# Mutations in a minibinder against Cmr5

The target is the CRISPR type III-B/RAMP module-associated protein Cmr5.

Target sequence: MKTAHEKLASGRWQKLGLCEQLGNIGSEVNRVLHWKDKNKKNFENAVVRTLELFDLTLKDKRWQGRLREVARAREVFLDAVLGDKEYKTSLKDLERYFFYFAYCARQKSSCSES

Starting binder sequence: MTFEEIKEKRKEIKEQLRKYEGPFFIGGLLELFRKEKKASPEKRDKYLDLFIKLSTGEIPATKEKIKEQIKKIE

Every structure and outcome described here is a computer prediction of how the two proteins meet, not a measurement.

1. The first variant carries the binder mutations p.Ile13Leu and p.Phe24Asp, and its predicted binding is stronger than the starting design's. In the loop after the binder's first helix, Phe24 lies against target Arg68, Glu69 and Arg72; aspartate forms salt bridges with both arginines. In helix 1, residue 13 shifts from target Leu78 to Arg74. Charge pairing is a plausible source of the gain, though neither mutation is tested alone. This variant becomes the incumbent, the design on which further mutations are made.

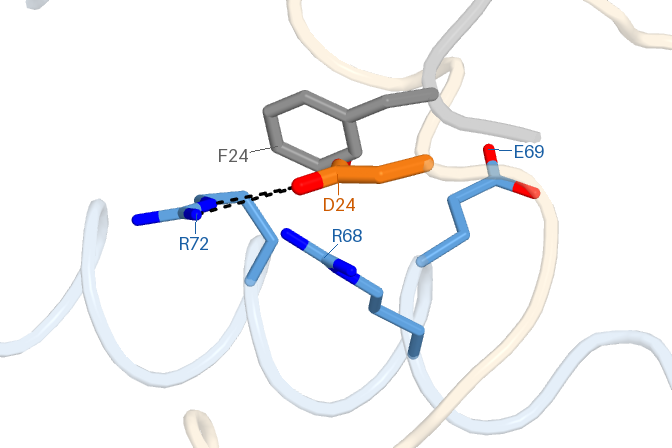
The p.Phe24Asp site, with the old side chain in gray, the new one in orange, and target Arg68, Glu69 and Arg72 in blue. Here and below, any dashes link polar atoms that lie close in one sampled model; the description keeps to bonds found in a majority of the models.

2. Together, p.Arg10Gln, p.Leu13Tyr, p.Gln16Phe and p.Leu17Tyr, all in helix 1, are expected to reduce affinity. Binder Arg10 forms salt bridges with target Glu75, Asp79, Asp84 and Glu86, whereas neutral glutamine offers this acidic cluster only a hydrogen bond to Asp84. The new rings do find partners, with binder Tyr17 hydrogen-bonding to target Arg72, but they apparently cannot repay the lost charge pairing. The incumbent stays.

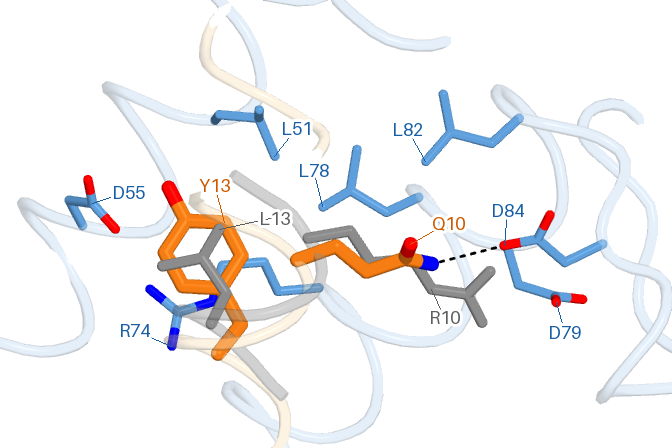
The p.Arg10Gln and p.Leu13Tyr sites, with target residues including Arg74, Leu78, Asp79, Leu82 and Asp84.

3. With p.Phe3Arg, p.Leu17Trp, p.Asp24Glu and p.Phe51Trp, computed binding is about the same. In helix 1, Arg3 and Trp17 hydrogen-bond to the target backbone at Leu82 and Arg68, respectively. In helix 3, Trp51 keeps target Phe101 and trades Tyr100 for Tyr97. Binder Glu24 loses the salt bridges made by aspartate, despite carrying the same charge. Gains and losses may cancel, and none of these mutations is kept.

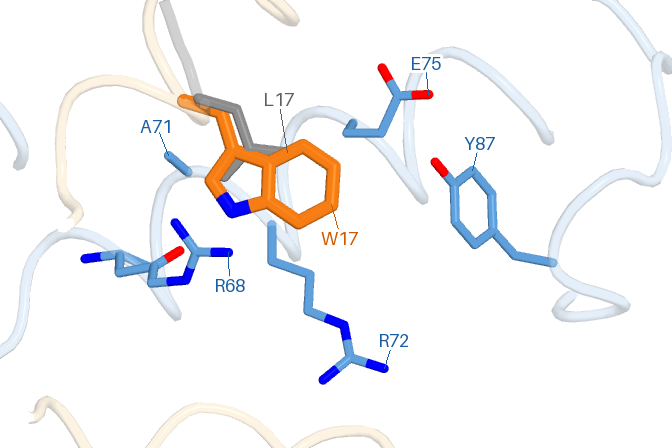
The p.Leu17Trp site among target Arg68, Ala71, Arg72, Glu75 and Tyr87.

4. The helix 2 mutation p.Arg34Tyr leaves predicted affinity essentially unchanged. Arginine hydrogen-bonds to target Thr89 and the backbone of Lys88, while tyrosine finds no lasting partner. Those bonds seem to contribute little, as is common where water competes for polar groups. The incumbent retains Arg34.

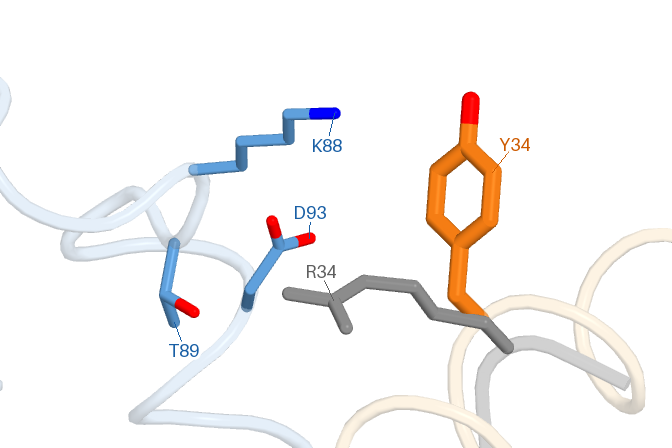
The p.Arg34Tyr site with target Lys88, Thr89 and Asp93.

5. A variant combining p.Ile26Leu and p.Phe33Ser in helix 2 with p.Phe51Ile and p.Ser55Ile in helix 3 comes out far ahead in the prediction. Binder Leu26 keeps target Arg72, Ala73 and Tyr97 and also reaches Val76. Binder Ser33 gives up target Asp93 and Arg96 but hydrogen-bonds to Tyr100. Binder Ile51 stays against target Tyr100 and lets go of Phe101, while binder Ile55 spans both rings and target Cys104. Aliphatic side chains may fit this largely hydrophobic surface more closely, although this variant cannot apportion the credit. All four mutations enter the incumbent.

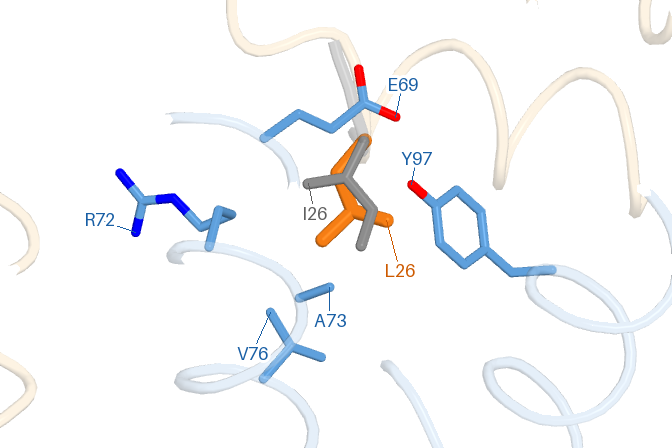
The p.Ile26Leu site with target Glu69, Arg72, Ala73, Val76 and Tyr97.

6. The reversion p.Ile55Ser is predicted to impair binding. With serine, the position regains a backbone hydrogen bond to target Arg66 and still meets Phe101, but it no longer reaches Tyr100 or Cys104. This isolates one part of the previous variant and suggests that covering the nonpolar patch is worth more than the recovered bond. Ile55 stays in the binder.

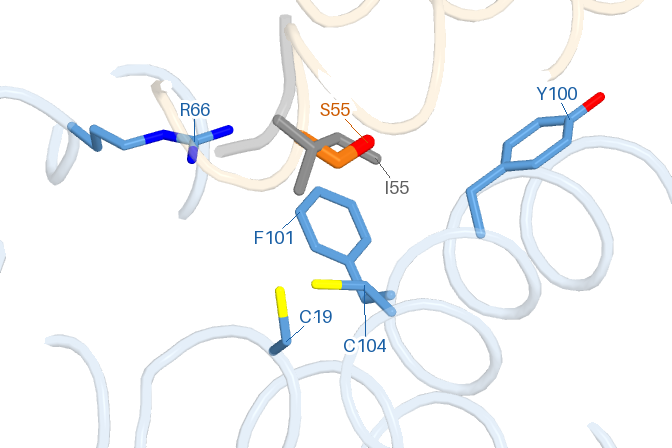
The p.Ile55Ser site with target Cys19, Arg66, Tyr100, Phe101 and Cys104.

7. When p.Leu26Gln and p.Leu29His are made in helix 2, computed binding goes down sharply. Glutamine keeps none of leucine's hold on target Arg72, Ala73, Val76 and Tyr97. Binder His29 remains against target Tyr97 and even adds a hydrogen bond to it. Lost hydrophobic contact at position 26 is therefore the likelier cause, though histidine may share the blame. Both mutations are dropped.

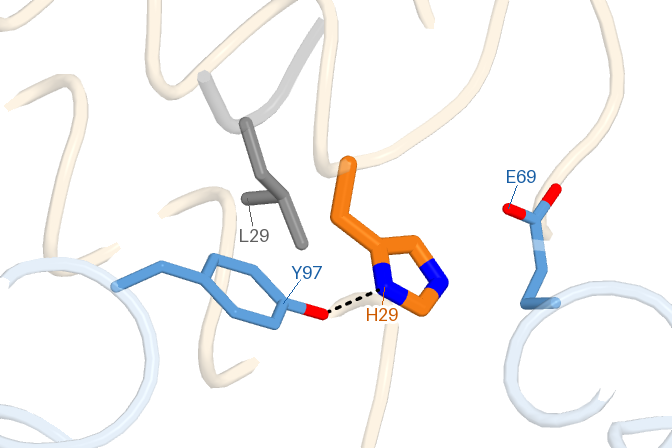
The p.Leu29His site beside target Glu69 and Tyr97.

8. The set p.Leu13Ile, p.Ser33Phe, p.Ile51Tyr and p.Ile55Ser makes predicted binding much weaker. Binder residue 13 moves from target Arg74 back to Leu78. Binder Tyr51 still meets target Tyr100, but binder Phe33 leaves that ring for target Arg96, and binder Ser55 has no stable contact. A looser grip around target Tyr100 could explain part of the decline. The incumbent is unchanged.

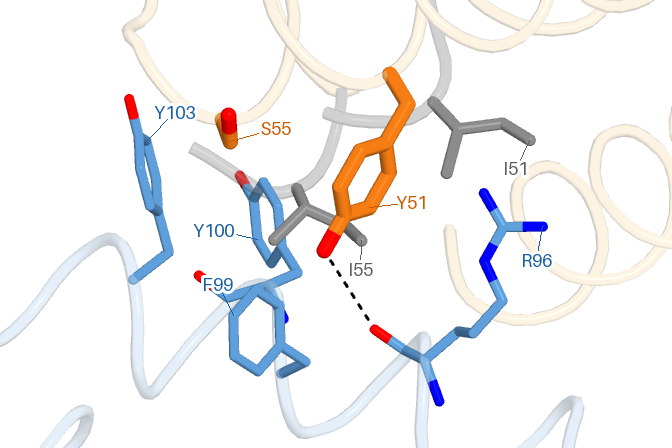
The p.Ile55Ser and p.Ile51Tyr sites, with the old binder overlaid on the new pose, near target Arg96, Phe99, Tyr100 and Tyr103.

9. Taking only p.Leu13Ile and p.Ile51Tyr from that set puts the variant far behind in the prediction. Binder Ile13 again exchanges target Arg74 for Leu78, binder Tyr51 stays on target Tyr100, and contacts near the binder's N-terminus rearrange. These modest changes do not explain so large a loss. The pair is unfavorable even without changes at 33 and 55, and neither mutation is adopted.

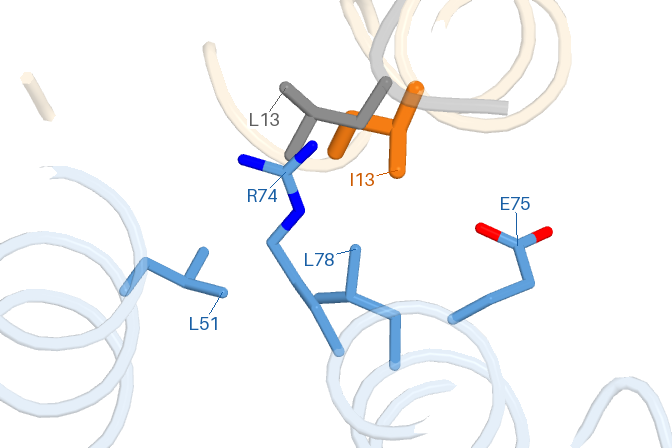
The p.Leu13Ile site with target Leu51, Arg74, Glu75 and Leu78.

10. The loop mutation p.Glu21Lys is expected to enhance affinity. Glutamate only grazes target Arg68, and lysine merely brushes the stretch from Gly65 to Arg68. The contacts offer no clear reason for the gain, and nearby arginines would not ordinarily favor lysine. Lys21 joins the incumbent.

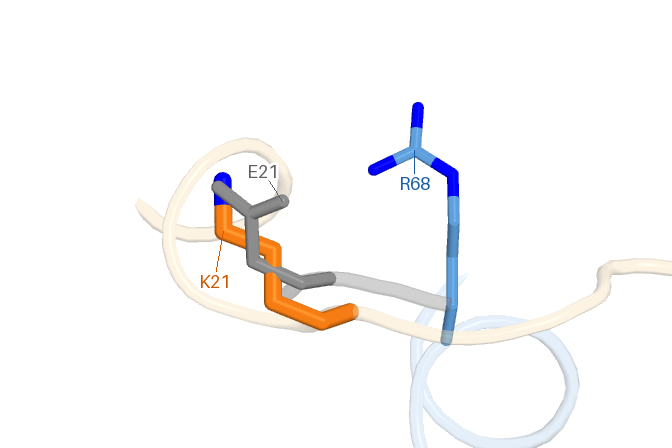
The p.Glu21Lys site with target Arg68.

11. Combining p.Leu13Ile, p.Leu26Ser, p.Ser33Phe and p.Ile51Tyr is predicted to impair binding severely. Binder Ser26 only skims target Arg72 and loses Ala73, Val76 and Tyr97. Binder Phe33 and Tyr51 both leave target Tyr100 for other partners, including Tyr97. The short serine probably leaves hydrophobic surface uncovered, but its cost cannot be separated from the rest, which includes the pair from variant 9. The incumbent stands.

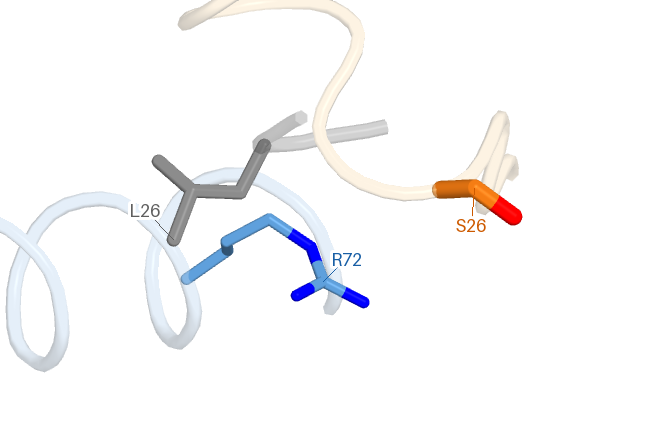
The p.Leu26Ser site and target Arg72, with the old binder overlaid on the new pose.

12. With p.Leu29Phe and p.Leu30Ser in helix 2, predicted binding is far weaker. Phenylalanine preserves the contact with target Tyr97, whereas serine loses leucine's contacts with target Thr89 and Asp93. This points toward a need for bulk at binder position 30, although a poor fit of the larger ring at 29 remains possible. Both leucines are retained.

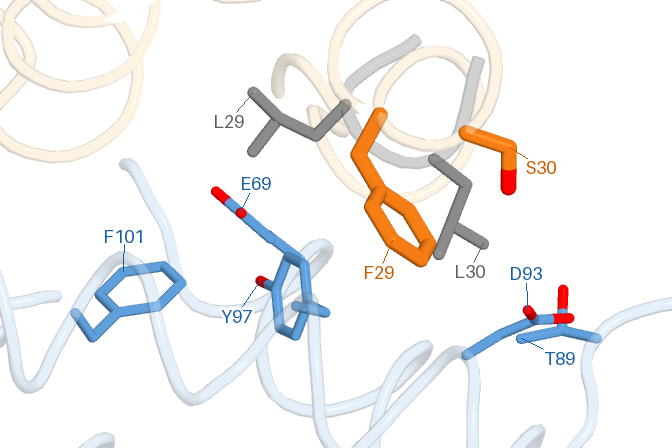
The p.Leu29Phe and p.Leu30Ser sites with target Glu69, Thr89, Asp93, Tyr97 and Phe101.

13. After p.Ile55Asn, computed binding goes down. Here the position makes a backbone hydrogen bond to target Arg66 with either residue, but asparagine keeps only Phe101 from the patch that includes Tyr100 and Cys104. Serine lost the same contacts, which strengthens the inference that this site favors a nonpolar side chain. The incumbent keeps isoleucine.

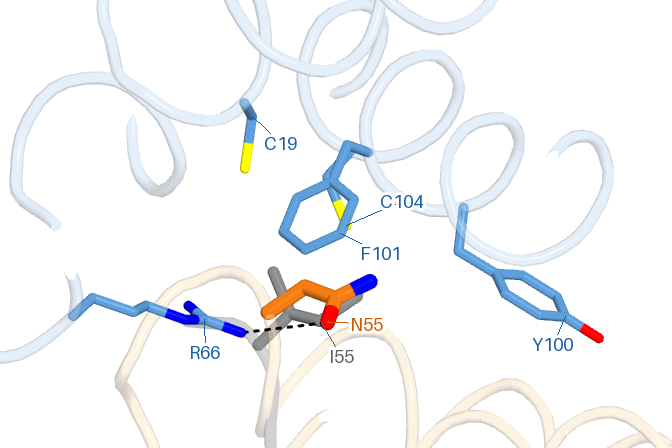
The p.Ile55Asn site with target Cys19, Arg66, Tyr100, Phe101 and Cys104.

14. On its own, p.Arg10Ala is expected to reduce affinity greatly. Alanine still touches target Leu78 but loses Leu82 and every salt bridge to Glu75, Asp79, Asp84 and Glu86. The bridge between binder Lys14 and target Glu75 also disappears. Read alongside the glutamine in variant 2, this suggests that the acidic cluster calls for both reach and positive charge. The binder retains Arg10.

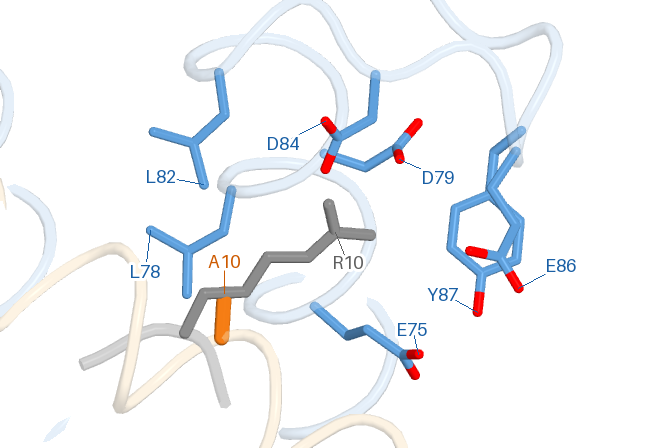
The p.Arg10Ala site with target residues including Glu75, Leu78, Asp79, Asp84 and Glu86.

15. Pairing p.Glu36Arg in helix 2 with p.Ile52Lys in helix 3 leaves the variant far behind the incumbent in the prediction. Binder Glu36 forms a salt bridge with target Arg96 and a hydrogen bond with Tyr100; arginine loses both and may be repelled by Arg96. Binder Ile52 rests against target Tyr100, Tyr103 and Cys104, of which lysine keeps only Tyr103. Either loss could matter, and neither mutation is carried forward.

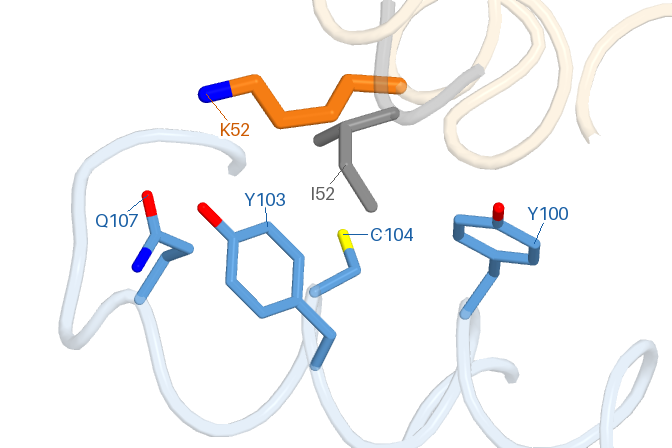
The p.Ile52Lys site with target Tyr100, Tyr103, Cys104 and Gln107.

16. For p.Leu26Ser, p.Glu36Ala, p.Leu48Lys and p.Lys67Glu together, computed binding drops steeply. Binder Ser26 has no persistent contact, and Ala36 cannot make glutamate's bonds to target Arg96 and Tyr100. In helix 3, Lys48 keeps target Tyr100 but loses Tyr103. Residue 67, in helix 4, makes no lasting contact in either form, so the other three changes are the likelier causes. The incumbent is kept.

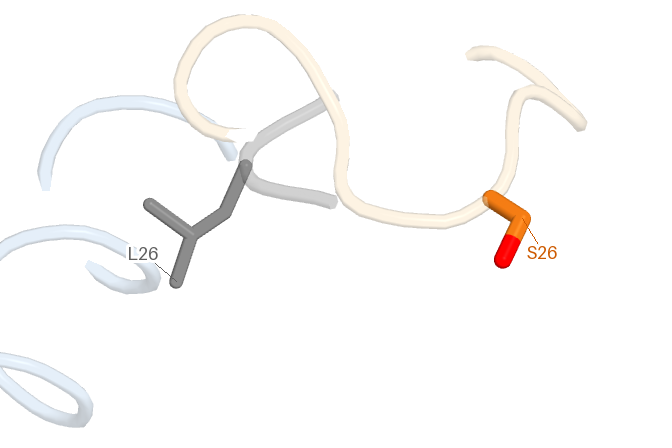
The p.Leu26Ser site, with the old binder overlaid on the new pose and no target residue near enough to draw.

The best design overall is variant 10, whose predicted binding is far stronger than the starting design's. It carries p.Ile13Leu, p.Glu21Lys, p.Phe24Asp, p.Ile26Leu, p.Phe33Ser, p.Phe51Ile and p.Ser55Ile.

Final binder sequence: MTFEEIKEKRKELKEQLRKYKGPDFLGGLLELSRKEKKASPEKRDKYLDLIIKLITGEIPATKEKIKEQIKKIE

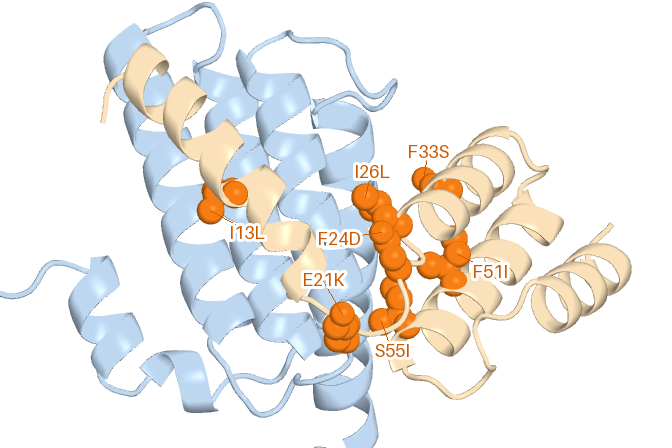
The whole final complex, with the target in pale blue, the binder in pale orange, and side chains that differ from the start as orange spheres.

The predictions favor a binder that matches Cmr5's charged clusters and covers its hydrophobic patches with aliphatic side chains. Single mutations give the clearest evidence: arginine at binder position 10 for target Glu75, Asp79, Asp84 and Glu86, and isoleucine at 55 for target Tyr100, Phe101 and Cys104. Lysine is also preferred to glutamate at 21, for reasons that remain unclear.

Combined mutations support the rest less directly. They favor leucine at binder position 26 against target Ala73, Val76 and Tyr97, leucines at 13, 29 and 30, and aspartate at 24 beside target Arg68 and Arg72. Around target Tyr100, they favor nonpolar contact from binder Leu48, Ile51 and Ile52, with hydrogen bonds from binder Ser33 and Glu36, the latter also pairing with target Arg96.

The changes to avoid, according to these predictions, are removing the binder's Arg10, putting polar or charged side chains at 26, 30, 48, 52 or 55, giving up the acid at 36, and combining Ile13 with Tyr51. An added hydrogen bond or a larger ring is no dependable substitute for the charge pairing and close hydrophobic fit that the predictions favor.